Tuning a nanobody against a DUF4377 protein

The nanobody covers a patch of strands and loops on a DUF4377 domain-containing protein from Bacteroidota. This surface includes a turn with an isoleucine between two glycines, a tyrosine-bearing stretch with backbone available for hydrogen bonds, and a polar loop leading into another strand.

Target: MKTISNILLFAFFLFFASCKDSEGFLVQETNYIVASSKADCQGIGPQKCYLIKEKNTQDWQYLYSTIIGFKYEEGFEYEVLISEKEIENPPQDSSSIAYTLLKVISKIEKTSENLPN

Starting nanobody: QVQLVESGGGMVQPGGSLRLSCAASGFTFSYYNMAWVRRAPGKGPEWVSTIKNGDGETYYADSVKGRFTISRDNAKNTLYLQMNSLKPEDTALYYCARGPNGISSSPHPPIDYWGQGTQVTVSS

This is the structural model for those sequences.
Amino acid sequence: MKTISNILLFAFFLFFASCKDSEGFLVQETNYIVASSKADCQGIGPQKCYLIKEKNTQDWQYLYSTIIGFKYEEGFEYEVLISEKEIENPPQDSSSIAYTLLKVISKIEKTSENLPN
Amino acid sequence: QVQLVESGGGMVQPGGSLRLSCAASGFTFSYYNMAWVRRAPGKGPEWVSTIKNGDGETYYADSVKGRFTISRDNAKNTLYLQMNSLKPEDTALYYCARGPNGISSSPHPPIDYWGQGTQVTVSS
Repeated sequence: MKTISNILLFAFFLFFASCKDSEGFLVQETNYIVASSKADCQGIGPQKCYLIKEKNTQDWQYLYSTIIGFKYEEGFEYEVLISEKEIENPPQDSSSIAYTLLKVISKIEKTSENLPN
Repeated sequence: QVQLVESGGGMVQPGGSLRLSCAASGFTFSYYNMAWVRRAPGKGPEWVSTIKNGDGETYYADSVKGRFTISRDNAKNTLYLQMNSLKPEDTALYYCARGPNGISSSPHPPIDYWGQGTQVTVSS
């Protein structure tokens, strides 16, 4: 009885270990500057978007997703490290990215420059 | 293949309530902003409500504020619309829609997927 139970538990652990590599997620870590204010944006209807840019770029872009784990405060410009997790080789119509805060690199009280209206 | 299947429509008297559901499949539901859009007879589409992914921030058209409540259950891949105090002008085909979730240079990206709709009829 003990020997059989140990074998089953061992096989169960091996099964779990082999599954974690098969998820097929692409993970990229990107530094973003997050603007001191959100902007009005129009997805399906009116909402607010983060304004972000990569370090050393000039143009603000709209991020429609939330940033998981990010406690955003109006009036501060942030530099953050973001995990971008995407399904590797997704079906054509199922592409999606999760944005997760890994680290707040800086948080500076200022008004961001060149914000879109 | 992305699928959005609405249900819960029906006929109801003015002042009544209905709860719509939208079963989502073929994509990672929790990553996407979701919305309800309606089309009344002889009219174009009208946005009703949006719920964002993550923290679930909600937005409503003025015509439904205080009467409708959007919600989602990410574990069940399901979007909901609780409709209270229904009026004849709420009569429409109600669609579940998947909104953008990524980065765009535009504040007006196109809507990419819609369901087939569920009919709501409010009449005495």

Residues are numbered sequentially along each chain, not by an antibody scheme. At the start, the binder's CDR3 runs along target Y62 to S65, CDR2 meets target Q47 and T66, and CDR1 lies against target S96 to A98. All structures and effects here come from computation, and none was measured in an experiment. Each mutant is compared with the parent, meaning the best design so far.

A97W, at the base of CDR3, is predicted to be neutral. The alanine only grazes target I44, whereas tryptophan rests against it. There seems to be room for a large ring, but the added nonpolar contact brings no clear gain, so alanine stays.

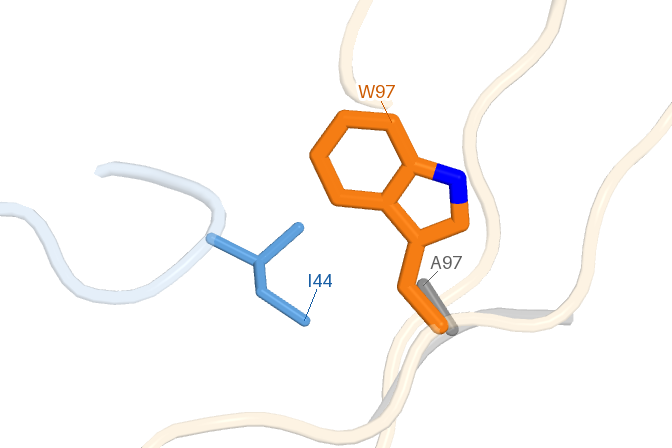
A97W beside target I44, with the old side chain in gray, the new one in orange and target residues in blue. Dashes in these pictures mark polar contacts in a single prediction; the text counts only contacts that most of the models share.

With A35Y in CDR1, the nanobody is less likely to bind, by the model. Tyrosine keeps alanine's contact with target I44 and adds a hydrogen bond to target Q47, while binder Y31 reaches target I87. However, binder W47 loses target I44, and binder P100 loses target G43 and Y64. The ring probably crowds an already fitted area, and it is not kept.

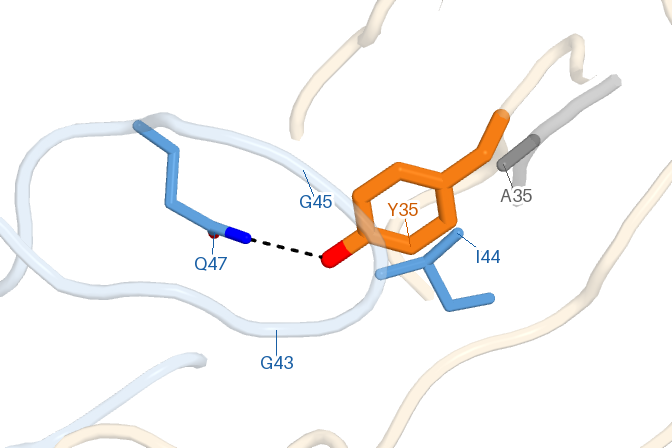
A35Y with target G43, I44, G45 and Q47.

The CDR3 pair I103F+I111P is predicted to weaken binding. Phenylalanine occupies the same site among target Y32, I52, Q61 and Y99, and also reaches target L63. Proline still touches target I44, but binder H108 comes away from target Q42. The ring may fit awkwardly, or proline may restrict the loop's backbone. This mutant cannot separate the two, and both isoleucines remain.

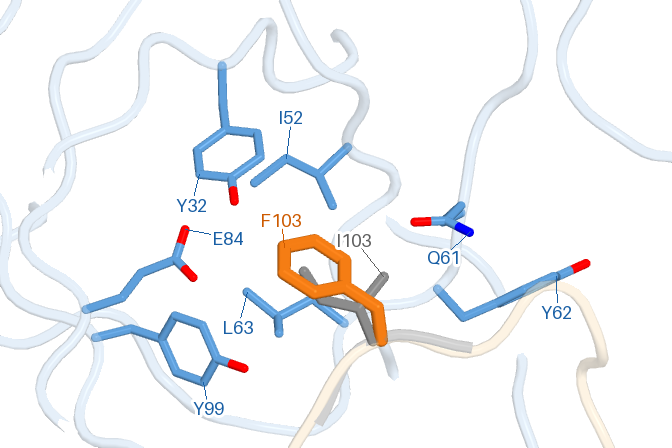
I103F among target Y32, I52, Q61, L63 and Y99.

D112A in CDR3 leaves predicted binding essentially unchanged. The aspartate has no stable target partner, and alanine only brushes target D93. Elsewhere, binder A97 gains contact with target I44, while binder K52 loses its hydrogen bond to target Q47. Removing one acid near another could relieve repulsion, but no net benefit appears and the parent stands.

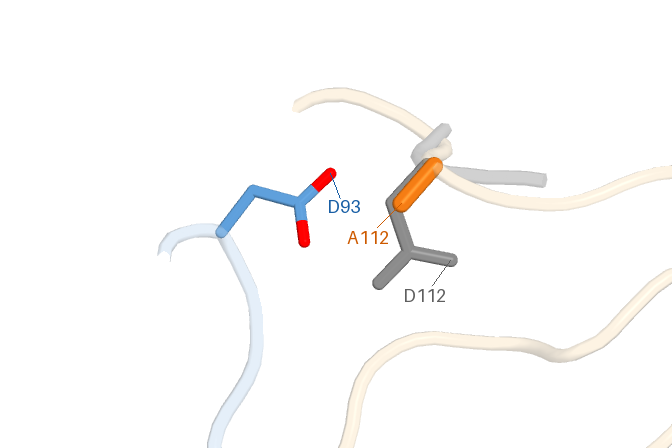
D112A near target D93.

T28V+K52T, spanning CDR1 and CDR2, is predicted to be neutral. Valine turns a glancing contact with target I87 into packing. Threonine gives up the lysine's hydrogen bonds to target Q47 and the backbone of target K48 and Y64, and binder N33 and N53 also lose hydrogen bonding. Either these bonds are worth little overall or the new packing offsets them. Neither replacement is kept.

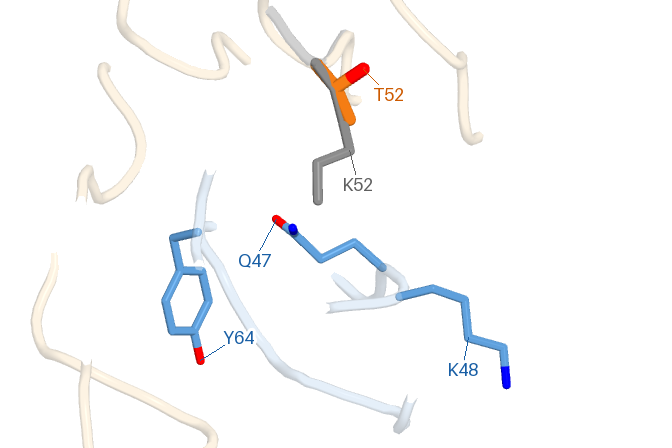
K52T with target Q47, K48 and Y64.

The CDR3 mutant S105R is about as likely to bind as the parent, by the model. Serine sits at the fringe of target Q61 and Y62, and the longer arginine lies against that glutamine. Such a contact may barely repay the cost of ordering a flexible side chain, and serine stays.

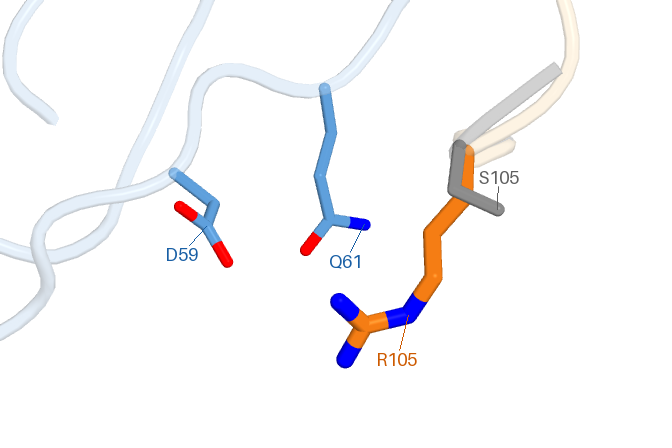
S105R near target D59 and Q61.

T50Y+P100K, in CDR2 and CDR3, is predicted to be strongly deleterious. In the parent, binder T50 just reaches target G45 and binder P100 nestles against target G43 and Y64. The mutant cannot be placed reliably on the target, so its contacts are unknown. Crowding by tyrosine and the exchange of a rigid proline for a long, charged residue are both plausible causes. The pair is dropped.

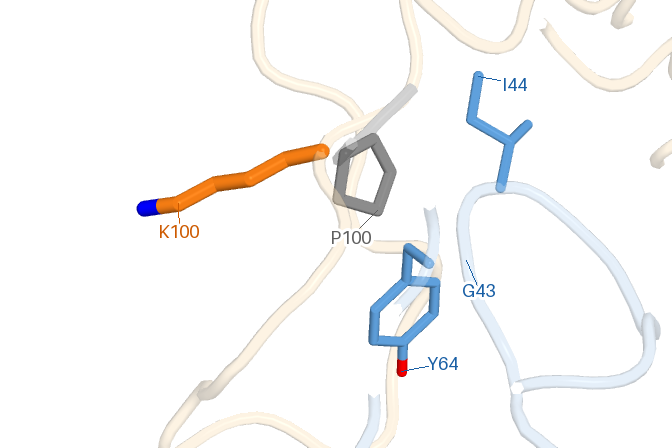
P100K laid onto the parent's pose, with target G43, I44 and Y64.

For N101L in CDR3, predicted binding is sharply reduced. The asparagine pairs its backbone with that of target S65 and also hydrogen-bonds to the backbone of target I97. No trustworthy binding arrangement emerges with leucine. It is similar in size but has no side-chain amide, which suggests that this site needs a polar partner. The parent is retained.

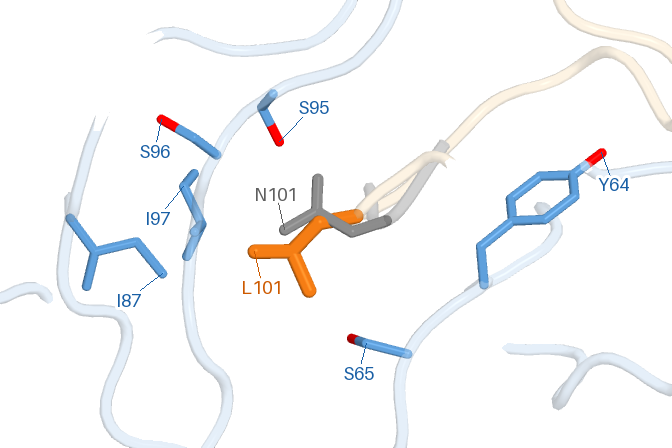
N101L with target Y64, S65, S96 and I97.

N101Q+P107N, both in CDR3, is predicted to strengthen binding. Glutamine preserves the bond to the target I97 backbone, hydrogen-bonds to target S65 and touches target S96. Asparagine at binder position 107 reproduces the proline's contacts with target C41, Q42, Y62 and Y64. Binder A97, G102 and S104 gain contacts with target I44, S65 and Y64 respectively, though binder N53 loses its bond to target S65. The loop may be seating more closely, but neither replacement can take sole credit. This mutant becomes the parent.

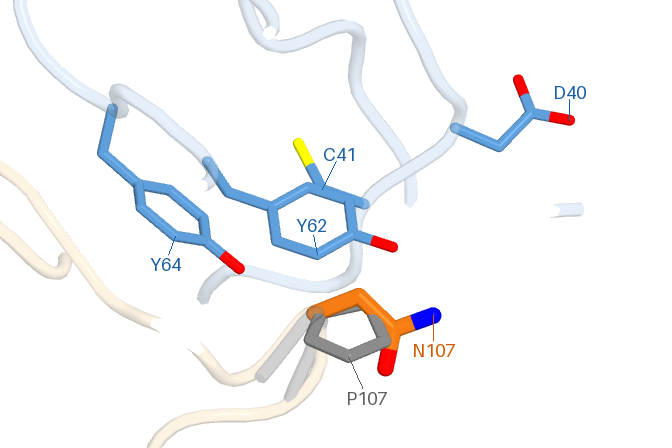
P107N with target D40, C41, Y62 and Y64.

N53D in CDR2 is computed to be favorable. The parent's asparagine hydrogen-bonds only to the backbone of target T66. Aspartate keeps that bond, adds one to the threonine side chain and sits against target S65 and T66, although binder Q101 loses contact with target S96. A carboxylate is a good acceptor for hydroxyl and backbone NH groups, which likely explains the gain. The replacement is carried forward.

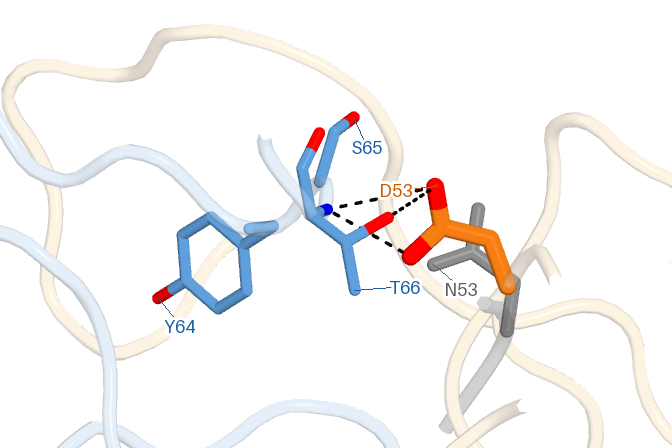
N53D beside target Y64, S65 and T66.

With Y31L+K52L, in CDR1 and CDR2, predicted binding is improved. The tyrosine spans target S96 to A98, while its replacement touches only the alanine. Binder L52 trades the lysine's hydrogen bonds for packing against target Q47. Binder V2 picks up target D93, and binder Q101 loses packing against target I97. The contacts alone do not explain the gain, though leucine might avoid the cost of partly burying a charge. Both replacements enter the parent.

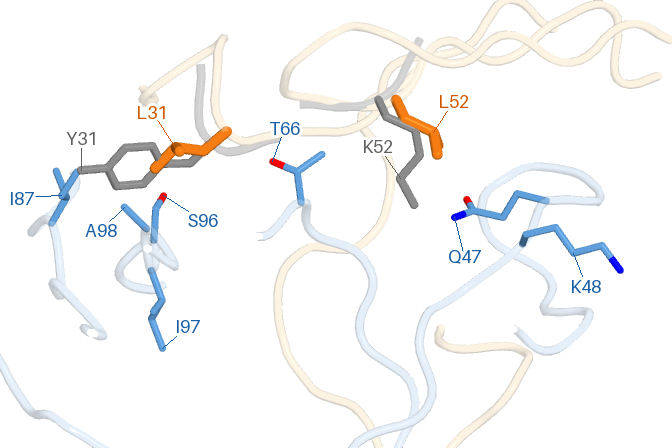
Y31L+K52L with target Q47, K48 and S96 to A98.

S106D in CDR3 is computed to make no real difference. Both residues hydrogen-bond to target Y64 through their own backbone, which probably makes the side chain a secondary matter. Binder N107 loses contact with target C41 at no evident cost, and serine is retained.

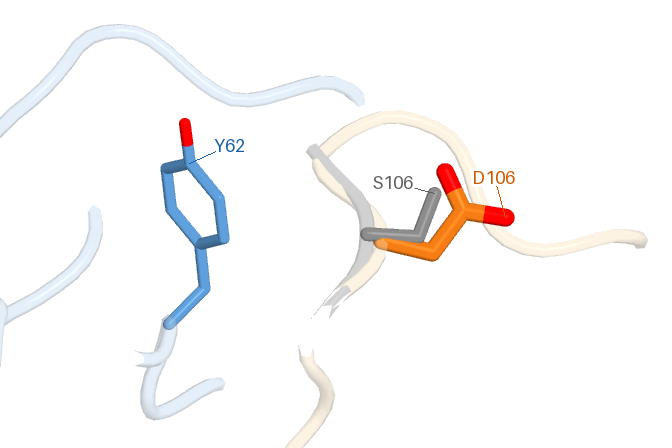
S106D beside target Y62.

The CDR3 combination S105R+N107P is predicted to be neutral. Arginine again leans on target Q61. The restored proline keeps the backbone bonds to target Q42 and Y64 and the contact with target Y62, but not that with target C41. Since S105R was also neutral alone, this hints that Q101 mattered more than N107 in the earlier pair. The parent is unchanged.

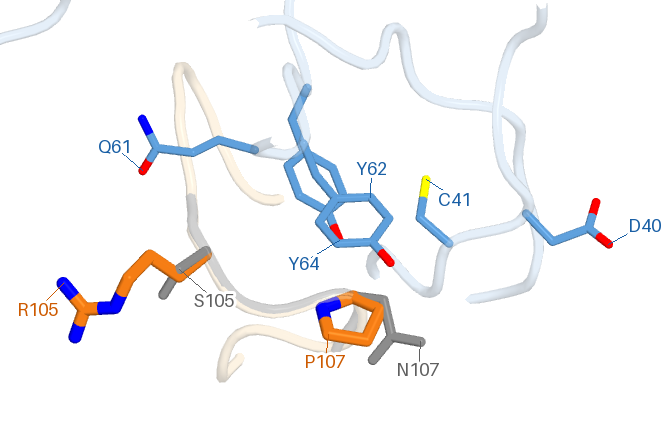
S105R+N107P with target C41, Q61, Y62 and Y64.

G54A+I111F, in CDR2 and CDR3, makes the nanobody neither more nor less likely to bind, by the model. Alanine, like glycine, hardly reaches target T66. Phenylalanine takes over the isoleucine's contact with target I44, while binder S106 loses its backbone bond to target Y64. A larger hydrophobic group seems tolerated at binder position 111, but the pair is not adopted.

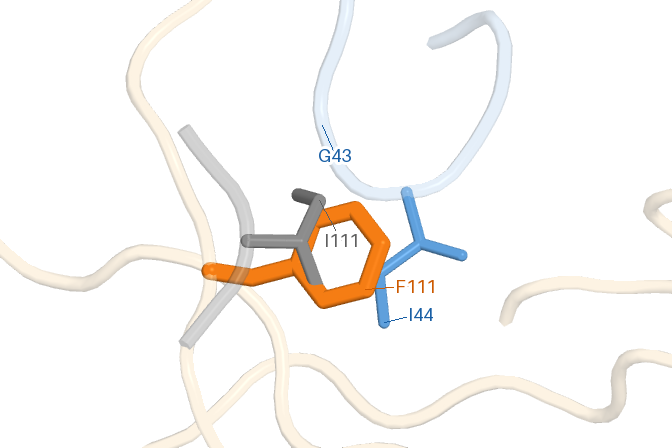
I111F next to target G43 and I44.

Predicted binding stays about level with G54K in CDR2. Where glycine only skims target T66, lysine stretches across target T66 and I68. These contacts are probably too peripheral to add much, and glycine stays.

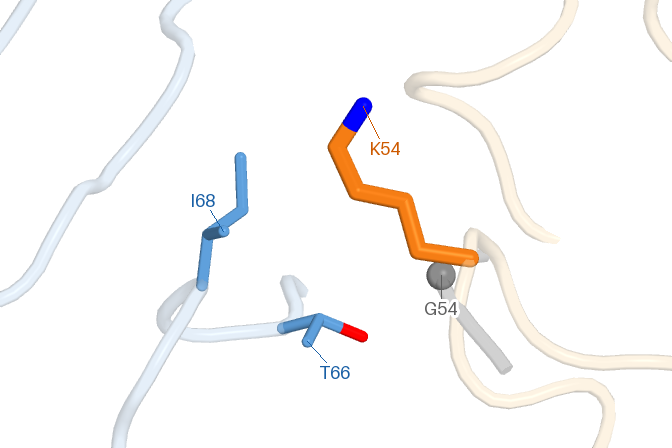
G54K with target T66 and I68.

Y59M in CDR2 is predicted to be neutral. Methionine maintains the tyrosine's packing against target Q47 but loses the hydrogen bond to the target K48 backbone. That bond apparently contributes little, perhaps because water can replace it. The parent keeps its tyrosine.

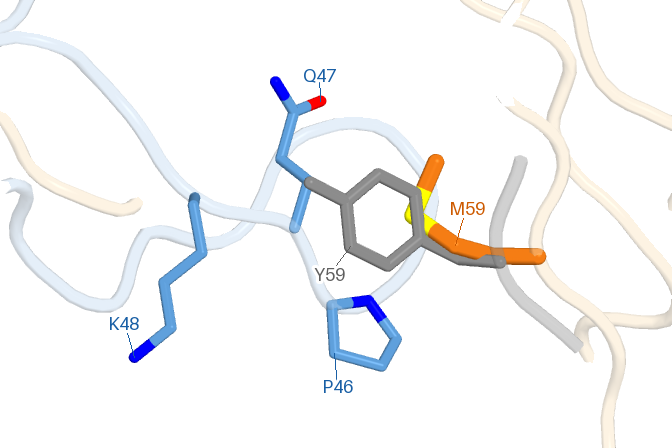
Y59M with target P46, Q47 and K48.

The best design overall carries Y31L+K52L+N53D+N101Q+P107N. It is far more likely to bind than the starting nanobody, by the model, and its interface is predicted with confidence.

Final nanobody: QVQLVESGGGMVQPGGSLRLSCAASGFTFSLYNMAWVRRAPGKGPEWVSTILDGDGETYYADSVKGRFTISRDNAKNTLYLQMNSLKPEDTALYYCARGPQGISSSNHPPIDYWGQGTQVTVSS

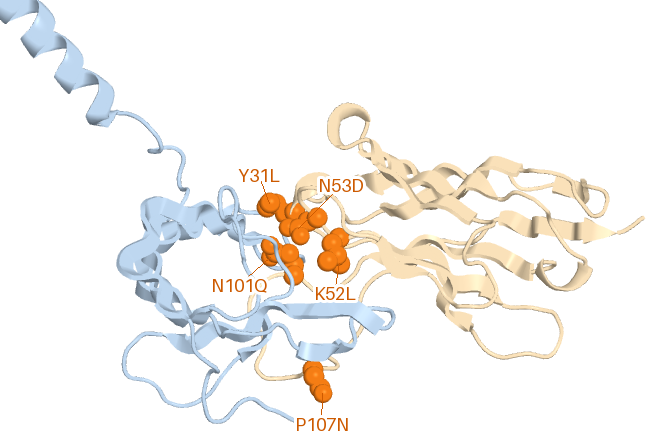
The final complex, with the target in pale blue, the binder in pale orange and side chains that differ from the start as orange spheres.

Against this target, the predictions favor a CDR3 that pairs its backbone with target Q42, Y62 and Y64 and sets binder I103 among target Y32, I52, Q61 and Y99. They favor an amide at binder position 101, with glutamine in the best design, and an aspartate at binder position 53 facing target S65 and T66. Leucines at binder positions 31 and 52 are favored as a pair. Around target I44, the preferred binder surface is nonpolar, formed by a small A35, framework W47 and a hydrophobic residue at 111.

The replacements to avoid, by the model, are a bulky tyrosine at binder position 35, leucine at 101, and the combinations T50Y+P100K and I103F+I111P. Binder positions 54, 59, 97, 105, 106 and 112 tolerate the replacements tried without predicted gain. Extra contact alone is a poor guide here, and the predictions favor matching the target's polar groups while preserving the fit around its I44 and Y64.